# Fitting a minibinder to globin CTT-VI

A phenylalanine gives this site its aromatic center, with leucines and a histidine nearby and charged side chains around them. The target is globin CTT-VI from the midge Chironomus thummi thummi, and the binder is a helical protein of 69 residues. None of these binders has been made or assayed, so every structure and every effect on binding is a prediction.

Target sequence: AVLTTEQADLVKKTWSTVKFNEVDILYAVFKAYPDIMAKFPQFAGKDLDSIKDSAAFATHATRIVSFLSEVISLAGSDANIPAIQNLAKELATSHKPRGVSKDQFTEFRTALFTYLKAHINFDGPTETAWTLALDTTYAMLFSAMDS

Starting binder: MTLFEQDLKILDKVIKEYIKEIKKAKPEEIAFIKELYLARVKVLFMLAPDEEYDYGMKKIKKVIKKTDR

Here is the predicted structure of the unmutated complex.
């Protein structure tokens, strides 16, 4: 497997410390990259700070973090690679017609990683594990986008 | 065709695939398959308005319940 069991456990353990901060995670992404926010019909053109406390914002934050949690739960087992590939394909299929580019997926990754570094005390092994997990899953995603 | 109509076509395919997979699944695979297909529908409607997301999730949950083993 691309991630060792130890690397997958580091990703899962550190994710568990932040995954309930759904609204804060989504806020960080939209603050850093307004062009990502523009892809959500309910939020496009609105002021981020005016909607941050809304029920709709919390609902969407939960949607995104729940999906991330599902993908992370599959990490560390070769038996789960086909499931991760299926999710990557579904992500590509649903987002590509909405004009979400590879660059925008990269922006999401950058914002997420910045958030993680700010809220988790990343040592070298933890940073390596997350980088590898993101590299691996994004390769699957971008391959699915090219199909 | 609208984005919603495209998503509904994909949802229909996902549901048909789920029914096929759950019918042939071993008992130990059932929980995993349910969770995977819920995740697929979540991501399918990730950027959609709340009503479309709720429709998609309600539909797959109803199918899961109808085919429960």
């Amino acid at each position: 497997a691309v991630l060792t069991t130890e690397q997958a456990d580091l990703v899962k353990k550190t994710w568990s410390t932040v995954k309930f901060n759904e609204v804060d995670i989504l806020y960080a992404v939209f603050k850093a990259y307004p062009d990502i926010m523009a892809k959500f019909p309910q939020f496009a053109g609105k002021d981020l700070d005016s909607i941050k406390d809304s029920a709709a914002f919390a609902t969407h934050a939960t949607r995104i973090v729940s999906f991330l949690s599902e993908v992370i739960s599959l990490a560390g087992s070769d038996a789960n690679i086909p499931a991760i590939q299926n999710l990557a394909k579904e992500l590509a299929t649903s987002h590509k017609p909405r004009g979400v580019s590879k660059d925008q997926f990269t922006e999401f990754r950058t914002a997420l990683f910045t958030y993680l570094k700010a809220h988790i005390n990343f040592d070298g092994p933890t940073e390596t594990a997350w980088t590898l997990a993101l590299d691996t899953t994004y390769a699957m995603l971008f391959s699915a986008m090219d199909s | 065709m609208t984005l919603f109509e495209q998503d509904l076509k994909i949802l229909d395919k996902v549901i048909k695939e789920y029914i096929k997979e759950i019918k042939k699944a071993k008992p130990e695979e059932i929980a995993f398959i349910k969770e995977l297909y819920l995740a697929r529908v979540k991501v399918l409607f990730m950027l959609a308005p709340d009503e479309e997301y709720d429709y998609g999730m309600k539909k797959i949950k109803k199918v899961i319940k109808k085919t429960d083993r």

The binder lays helix 2 along the site, with further contacts from helix 1, helix 3 and the loop after helix 2. Each mutant is made from the running best and compared with it, and all mutations are in the binder.

## Helix 2 across the site

Q: What does R40->V, in helix 2, do to the starting design?

A: It brings a large predicted gain, and this mutant becomes the running best. R40 lies against target L87 and forms a salt bridge with target E90, whereas valine simply rests against E90. Elsewhere, the backbones of binder F45 and A48 gain hydrogen bonds to target R63 and H60, respectively. A compact side chain may let the helix settle more comfortably, which would explain how giving up a salt bridge can pay.

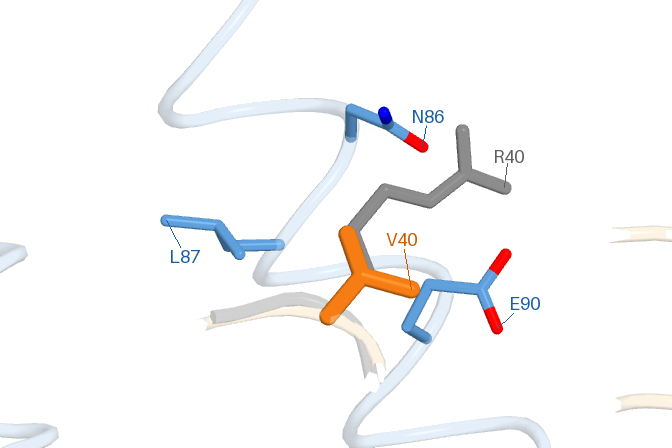
R40->V, with the old side chain in gray, the new one in orange, and target N86, L87 and E90 in blue. In every panel, a dashed line is a polar contact in that particular model; the text follows the consensus of the predictions, so the two can differ.

Q: With V40 in place, how does the neighboring mutation A39->L fare?

A: Predicted affinity is about the same, so alanine stays. A39 touches target E70, and leucine extends that contact to target F67 and L87. Meanwhile, binder M46 loses its packing against target H95, as does binder D50 against target Q42. The added nonpolar contact may be offset by these losses.

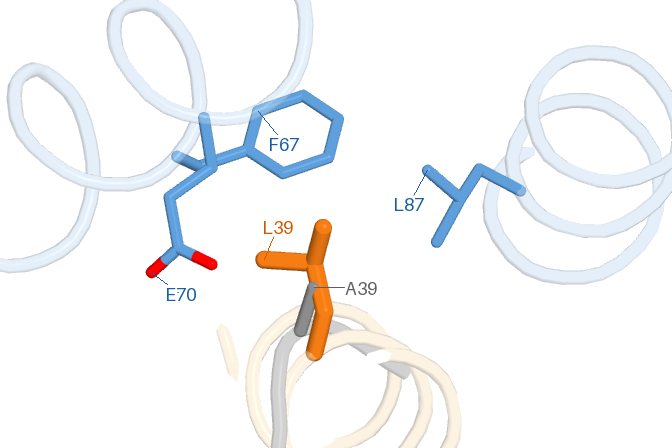
A39->L beside target F67, E70 and L87.

Q: What follows from V43->I, one turn along helix 2?

A: The mutation is expected to reduce affinity and is not kept. V43 nestles among target F67, E90 and L91, and its backbone forms a hydrogen bond with target S94. Isoleucine keeps that packing and also reaches target L87, but the hydrogen bond disappears. The space may be tight enough that a single extra carbon displaces the backbone.

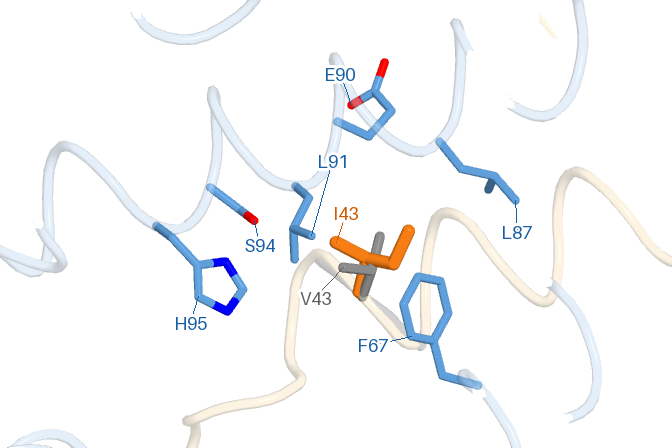
V43->I among target F67, L87, E90, L91, S94 and H95.

Q: How does the complex respond to E35->H, earlier in the same helix?

A: The predicted effect is negative, and glutamate remains. E35 sits close to target E70, another acid. Histidine removes that pairing of like charges, touching E70 and forming a hydrogen bond with it, but binder K42 loses its hydrogen bond to target S66. The local chemistry looks more favorable, so the contacts offer no clear explanation.

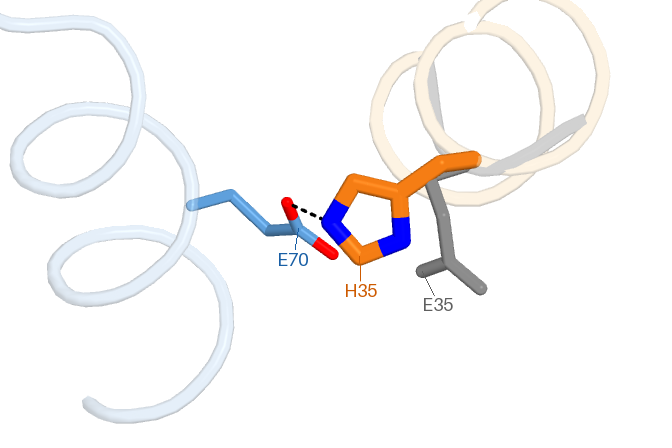
E35->H next to target E70.

Q: What is the effect of F45->R, at the end of helix 2?

A: A large predicted loss follows, so F45 is retained. The phenylalanine residue meets the target through a hydrogen bond from its backbone to R63, while arginine only grazes that residue. Binder L3 stops packing against target R98, binder D50 stops packing against target Q42, and binder E17 comes near the like-charged target E90. These scattered changes suggest that the ring supports the binder's own shape or orientation.

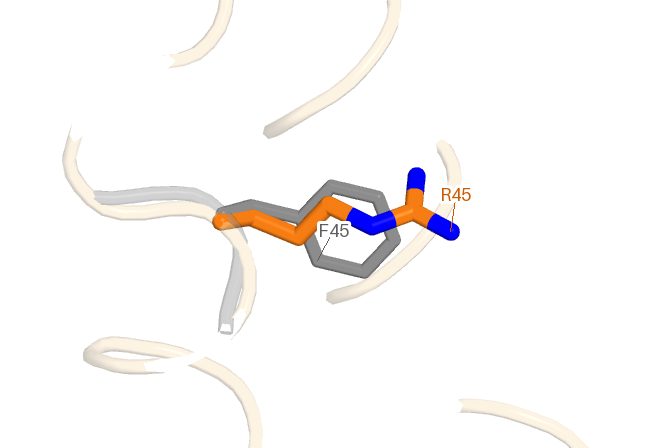
F45->R, with no target residue near enough to be drawn.

Q: What happens with V43->H, which puts a polar ring on helix 2?

A: It is predicted to destabilize the complex severely, and valine stays. Histidine still touches target F67 and L91 and adds packing and a hydrogen bond with target H95, but it gives up valine's contacts with target E90 and S94. The whole binder shifts: its D7 and I10 gain contacts around target T93 and S94, its F32 and L36 leave target A83, and its V40 leaves target E90. The ring apparently cannot fit without unseating helix 2.

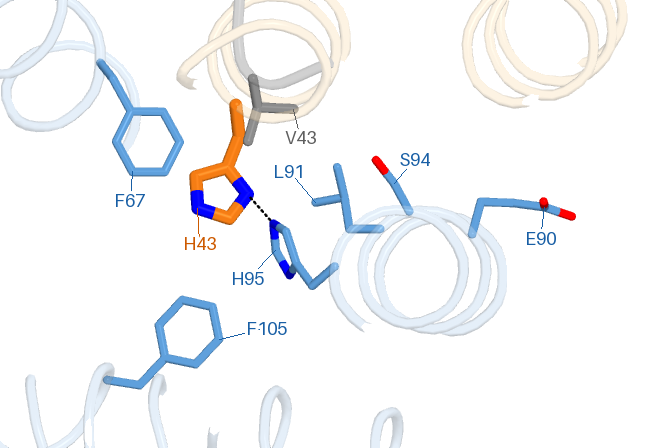
V43->H with target F67, E90, L91, S94, H95 and F105.

## Helix 1 and the flanks of helix 2

Q: How does I10->S, in helix 1, compare with the running best?

A: The predicted effect is neutral, and the mutation is set aside. Isoleucine and serine both make only glancing contact with target E90 and T93, so the nonpolar bulk of I10 seems to add little. Binder F45 and M46 lose backbone hydrogen bonds to target R63, and M46 parts from target H95, which suggests that those contacts are dispensable.

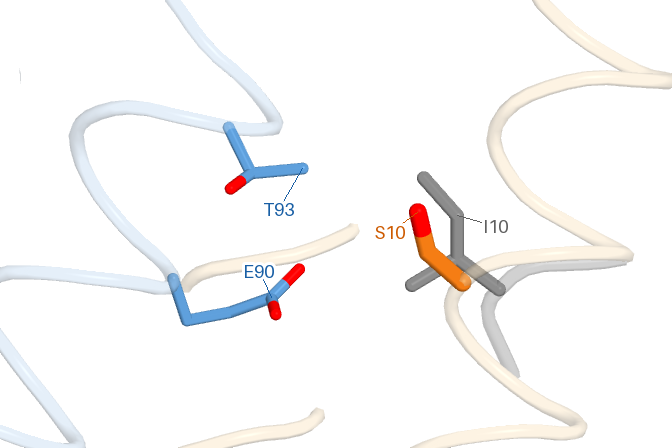
I10->S near target E90 and T93.

Q: What does K42->N do on helix 2?

A: Predicted affinity is higher, and N42 joins V40 in the running best. Lysine forms a hydrogen bond with target S66, while asparagine forms one with the backbone of target R63. The gain comes despite the loss of the bond between the backbone of binder A48 and target H60. A short, neutral amide may anchor the helix more precisely than a flexible lysine, and it removes a positive charge near the target's arginine.

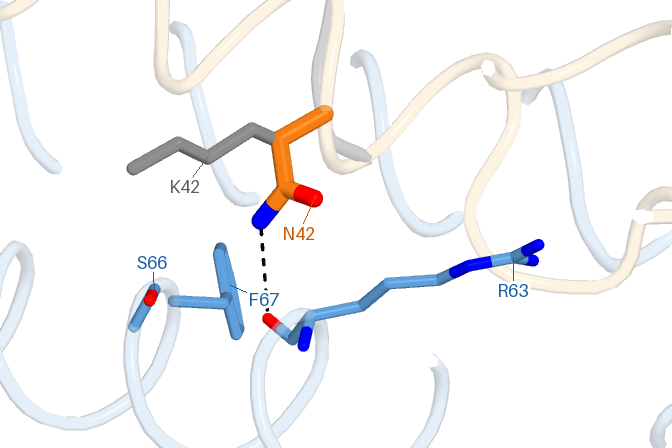
K42->N alongside target R63, S66 and F67.

Q: At the same position, what comes of N42->F?

A: Predicted affinity is far lower, so asparagine is kept. Phenylalanine trades the hydrogen bond to the target backbone for packing against target R63, I64 and F67. Binder M46 loses its hold on target R63 and I64, and binder A39 leaves target E70. New hydrogen bonds from binder A48 to target Q42 and from binder Y53 to target R63 evidently do not compensate. The ring probably competes with M46 for space as well as removing a polar anchor.

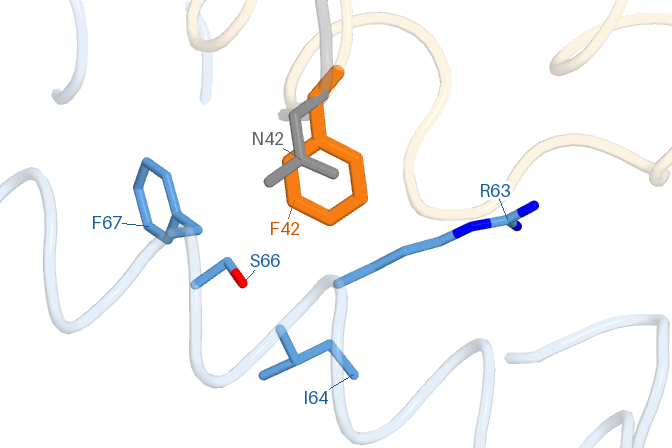
N42->F with target R63, I64, S66 and F67.

Q: How does Y37->Q, also in helix 2, turn out?

A: Affinity is expected to stay about level, and tyrosine remains. Y37 only brushes target N86, and glutamine finds no lasting partner on the target. The position appears too peripheral for this exchange to matter.

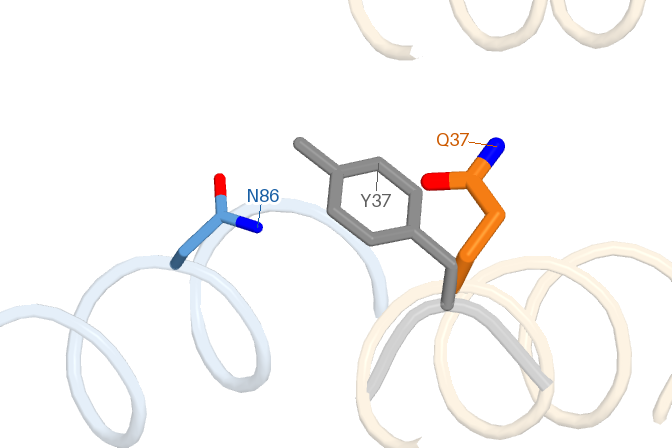
Y37->Q near target N86.

Q: Back in helix 1, what is the result of I10->E?

A: The mutation is expected to enhance affinity, and the running best now carries R40->V + K42->N + I10->E. Where isoleucine hardly reaches target E90 and T93, glutamate lies against both, and the backbone of binder A48 gains a hydrogen bond to target Q42. Longer reach may be what helps, which would fit the neutral result for serine. Charge pairing with the target does not explain it, since binder E10 sits close to the equally negative E90.

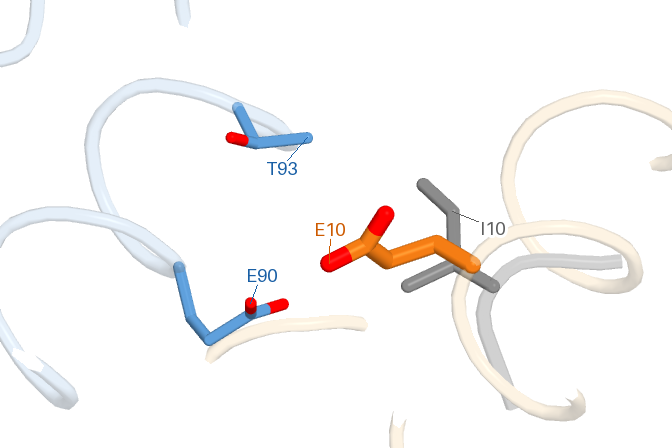
I10->E beside target E90 and T93.

## The loop, the charged rim and the center

Q: What does A48->S do in the loop after helix 2?

A: There is no appreciable predicted change, so alanine is retained. The backbone at this position exchanges its hydrogen bond to target Q42 for bonds to target H60 and R63. Binder N42, F45 and M46 also gain contacts with R63, while binder L47 leaves target K39 and binder D50 loses its hydrogen bond to H60. The loop seems to have alternative arrangements of similar worth.

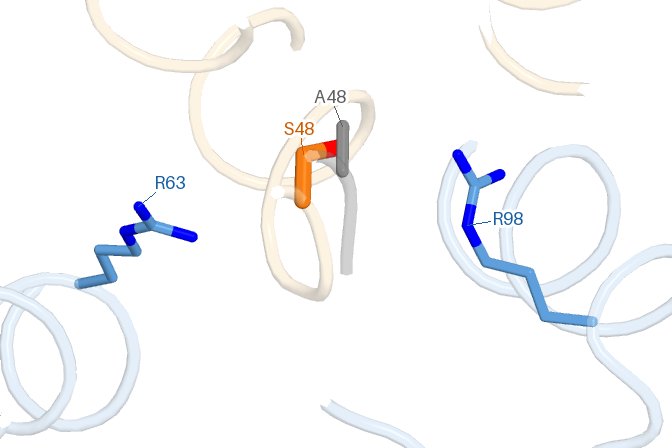
A48->S with target R63 and R98.

Q: How does E35->R, a charge reversal on helix 2, fare?

A: Predicted affinity holds roughly steady, and E35 stays. Glutamate rests against target E70 despite their shared charge, and arginine keeps that contact while adding a salt bridge. Charge pairs exposed to water often contribute little overall, which may be the case here.

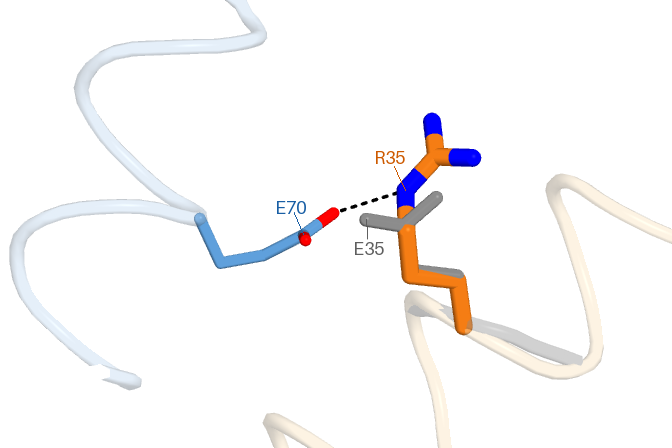
E35->R next to target E70.

Q: And what of E35->I, which makes that position nonpolar?

A: The predicted effect is again neutral, leaving the running best unchanged. Isoleucine removes the like charge beside target E70 but also loses most of the contact with it. Acidic, basic and nonpolar residues thus perform alike, so charge seems unimportant here. The predicted loss with histidine, seen in an earlier running best, remains unexplained.

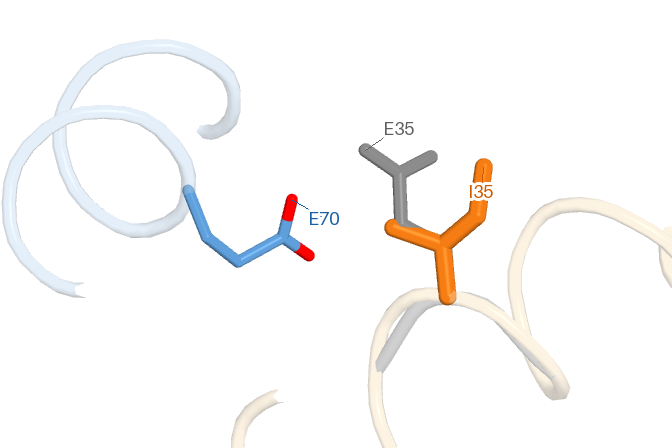
E35->I near target E70.

Q: What is the outcome of V43->W, at the center of the interface?

A: The predicted effect is strongly negative, and valine is kept. Tryptophan touches target F67, L91 and H95 but loses the packing against target E90 and the backbone hydrogen bond to target S94. Isoleucine, histidine and tryptophan are all larger than valine, and all lose that bond. A size limit is the likely reason, with the rings exceeding it most.

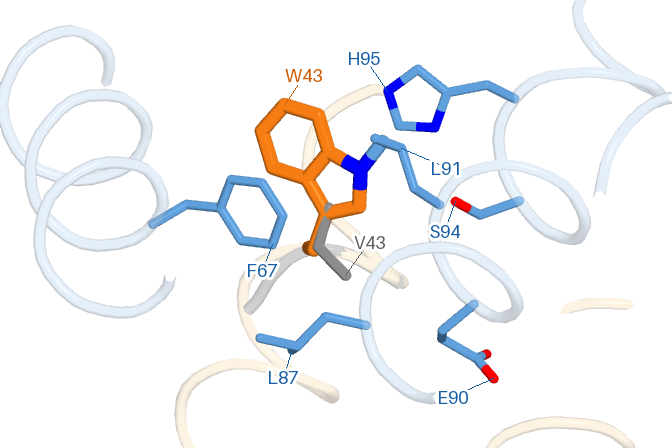
V43->W among target F67, L87, E90, L91, S94 and H95.

Q: How does K13->R, in helix 1, affect the complex?

A: It is predicted neither to stabilize nor to destabilize it noticeably, so lysine remains. Both side chains place a positive charge near target K89. Arginine adds a salt bridge with target E90, but binder E10 stops packing against E90 and the acidic binder E17 comes close to it. These changes may cancel out.

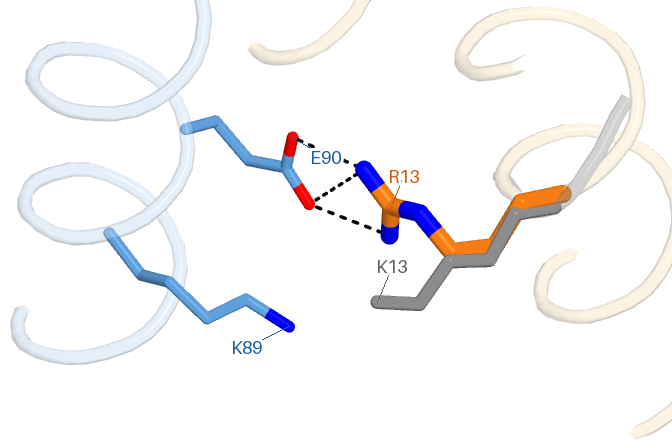
K13->R beside target K89 and E90.

Q: What happens with M46->R, at the start of the loop?

A: Predicted affinity is essentially unchanged, and methionine stays. M46 lies against target R63 and I64. Arginine keeps the I64 contact, reaches target F40 and H95, and forms a hydrogen bond with the backbone of R63. Its long hydrocarbon stem probably stands in for methionine, with no net benefit from the charged tip.

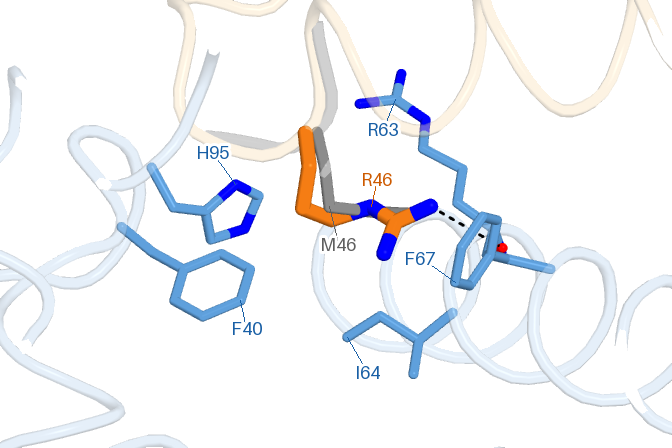
M46->R with target F40, R63, I64, F67 and H95.

## The whole interface

The best design overall is R40->V + K42->N + I10->E, a large predicted gain over the start, and its interface is modelled with confidence.

Final binder: MTLFEQDLKELDKVIKEYIKEIKKAKPEEIAFIKELYLAVVNVLFMLAPDEEYDYGMKKIKKVIKKTDR

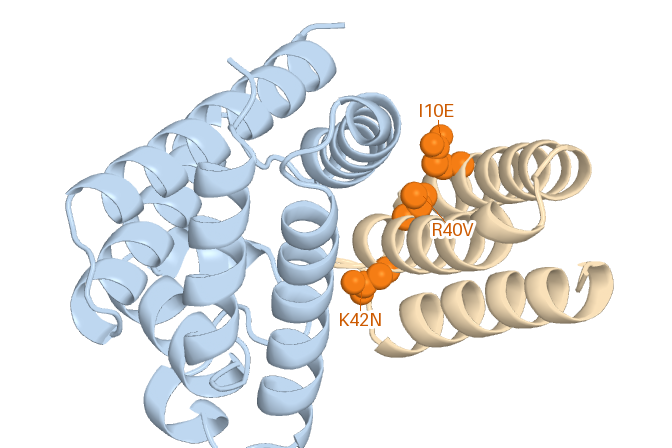
The final complex, with the target in pale blue, the binder in pale orange, and the side chains from R40->V + K42->N + I10->E as orange spheres.

The predictions favor a compact face on helix 2. Binder position 43 does best with valine, which fits against target F67, E90 and L91 and preserves the backbone hydrogen bond to target S94. Position 40 prefers valine to arginine, and position 42 favors asparagine, a short polar residue that bonds to the backbone of target R63. On helix 1, glutamate is the preferred residue at position 10, where it reaches target E90 and T93. Binder F45 is worth keeping despite its limited direct contact.

Around this center, the model places binder F32 and L36 on the nonpolar patch of target L74, A83 and L87. Binder L3 and L47 lie against target R98, and binder D7 and D50 form salt bridges with target R98 and R63, respectively. No mutant probes these positions, so their individual worth is unknown. Binder positions 13, 37, 39, 46 and 48 tolerate the replacements tried.

The predictions argue against enlarging binder position 43, and against phenylalanine at 42, arginine at 45 and histidine at 35. They give no reward for extra salt bridges to target E70 or E90, and favor instead side chains sized to let helix 2 lie snugly across the target's F67.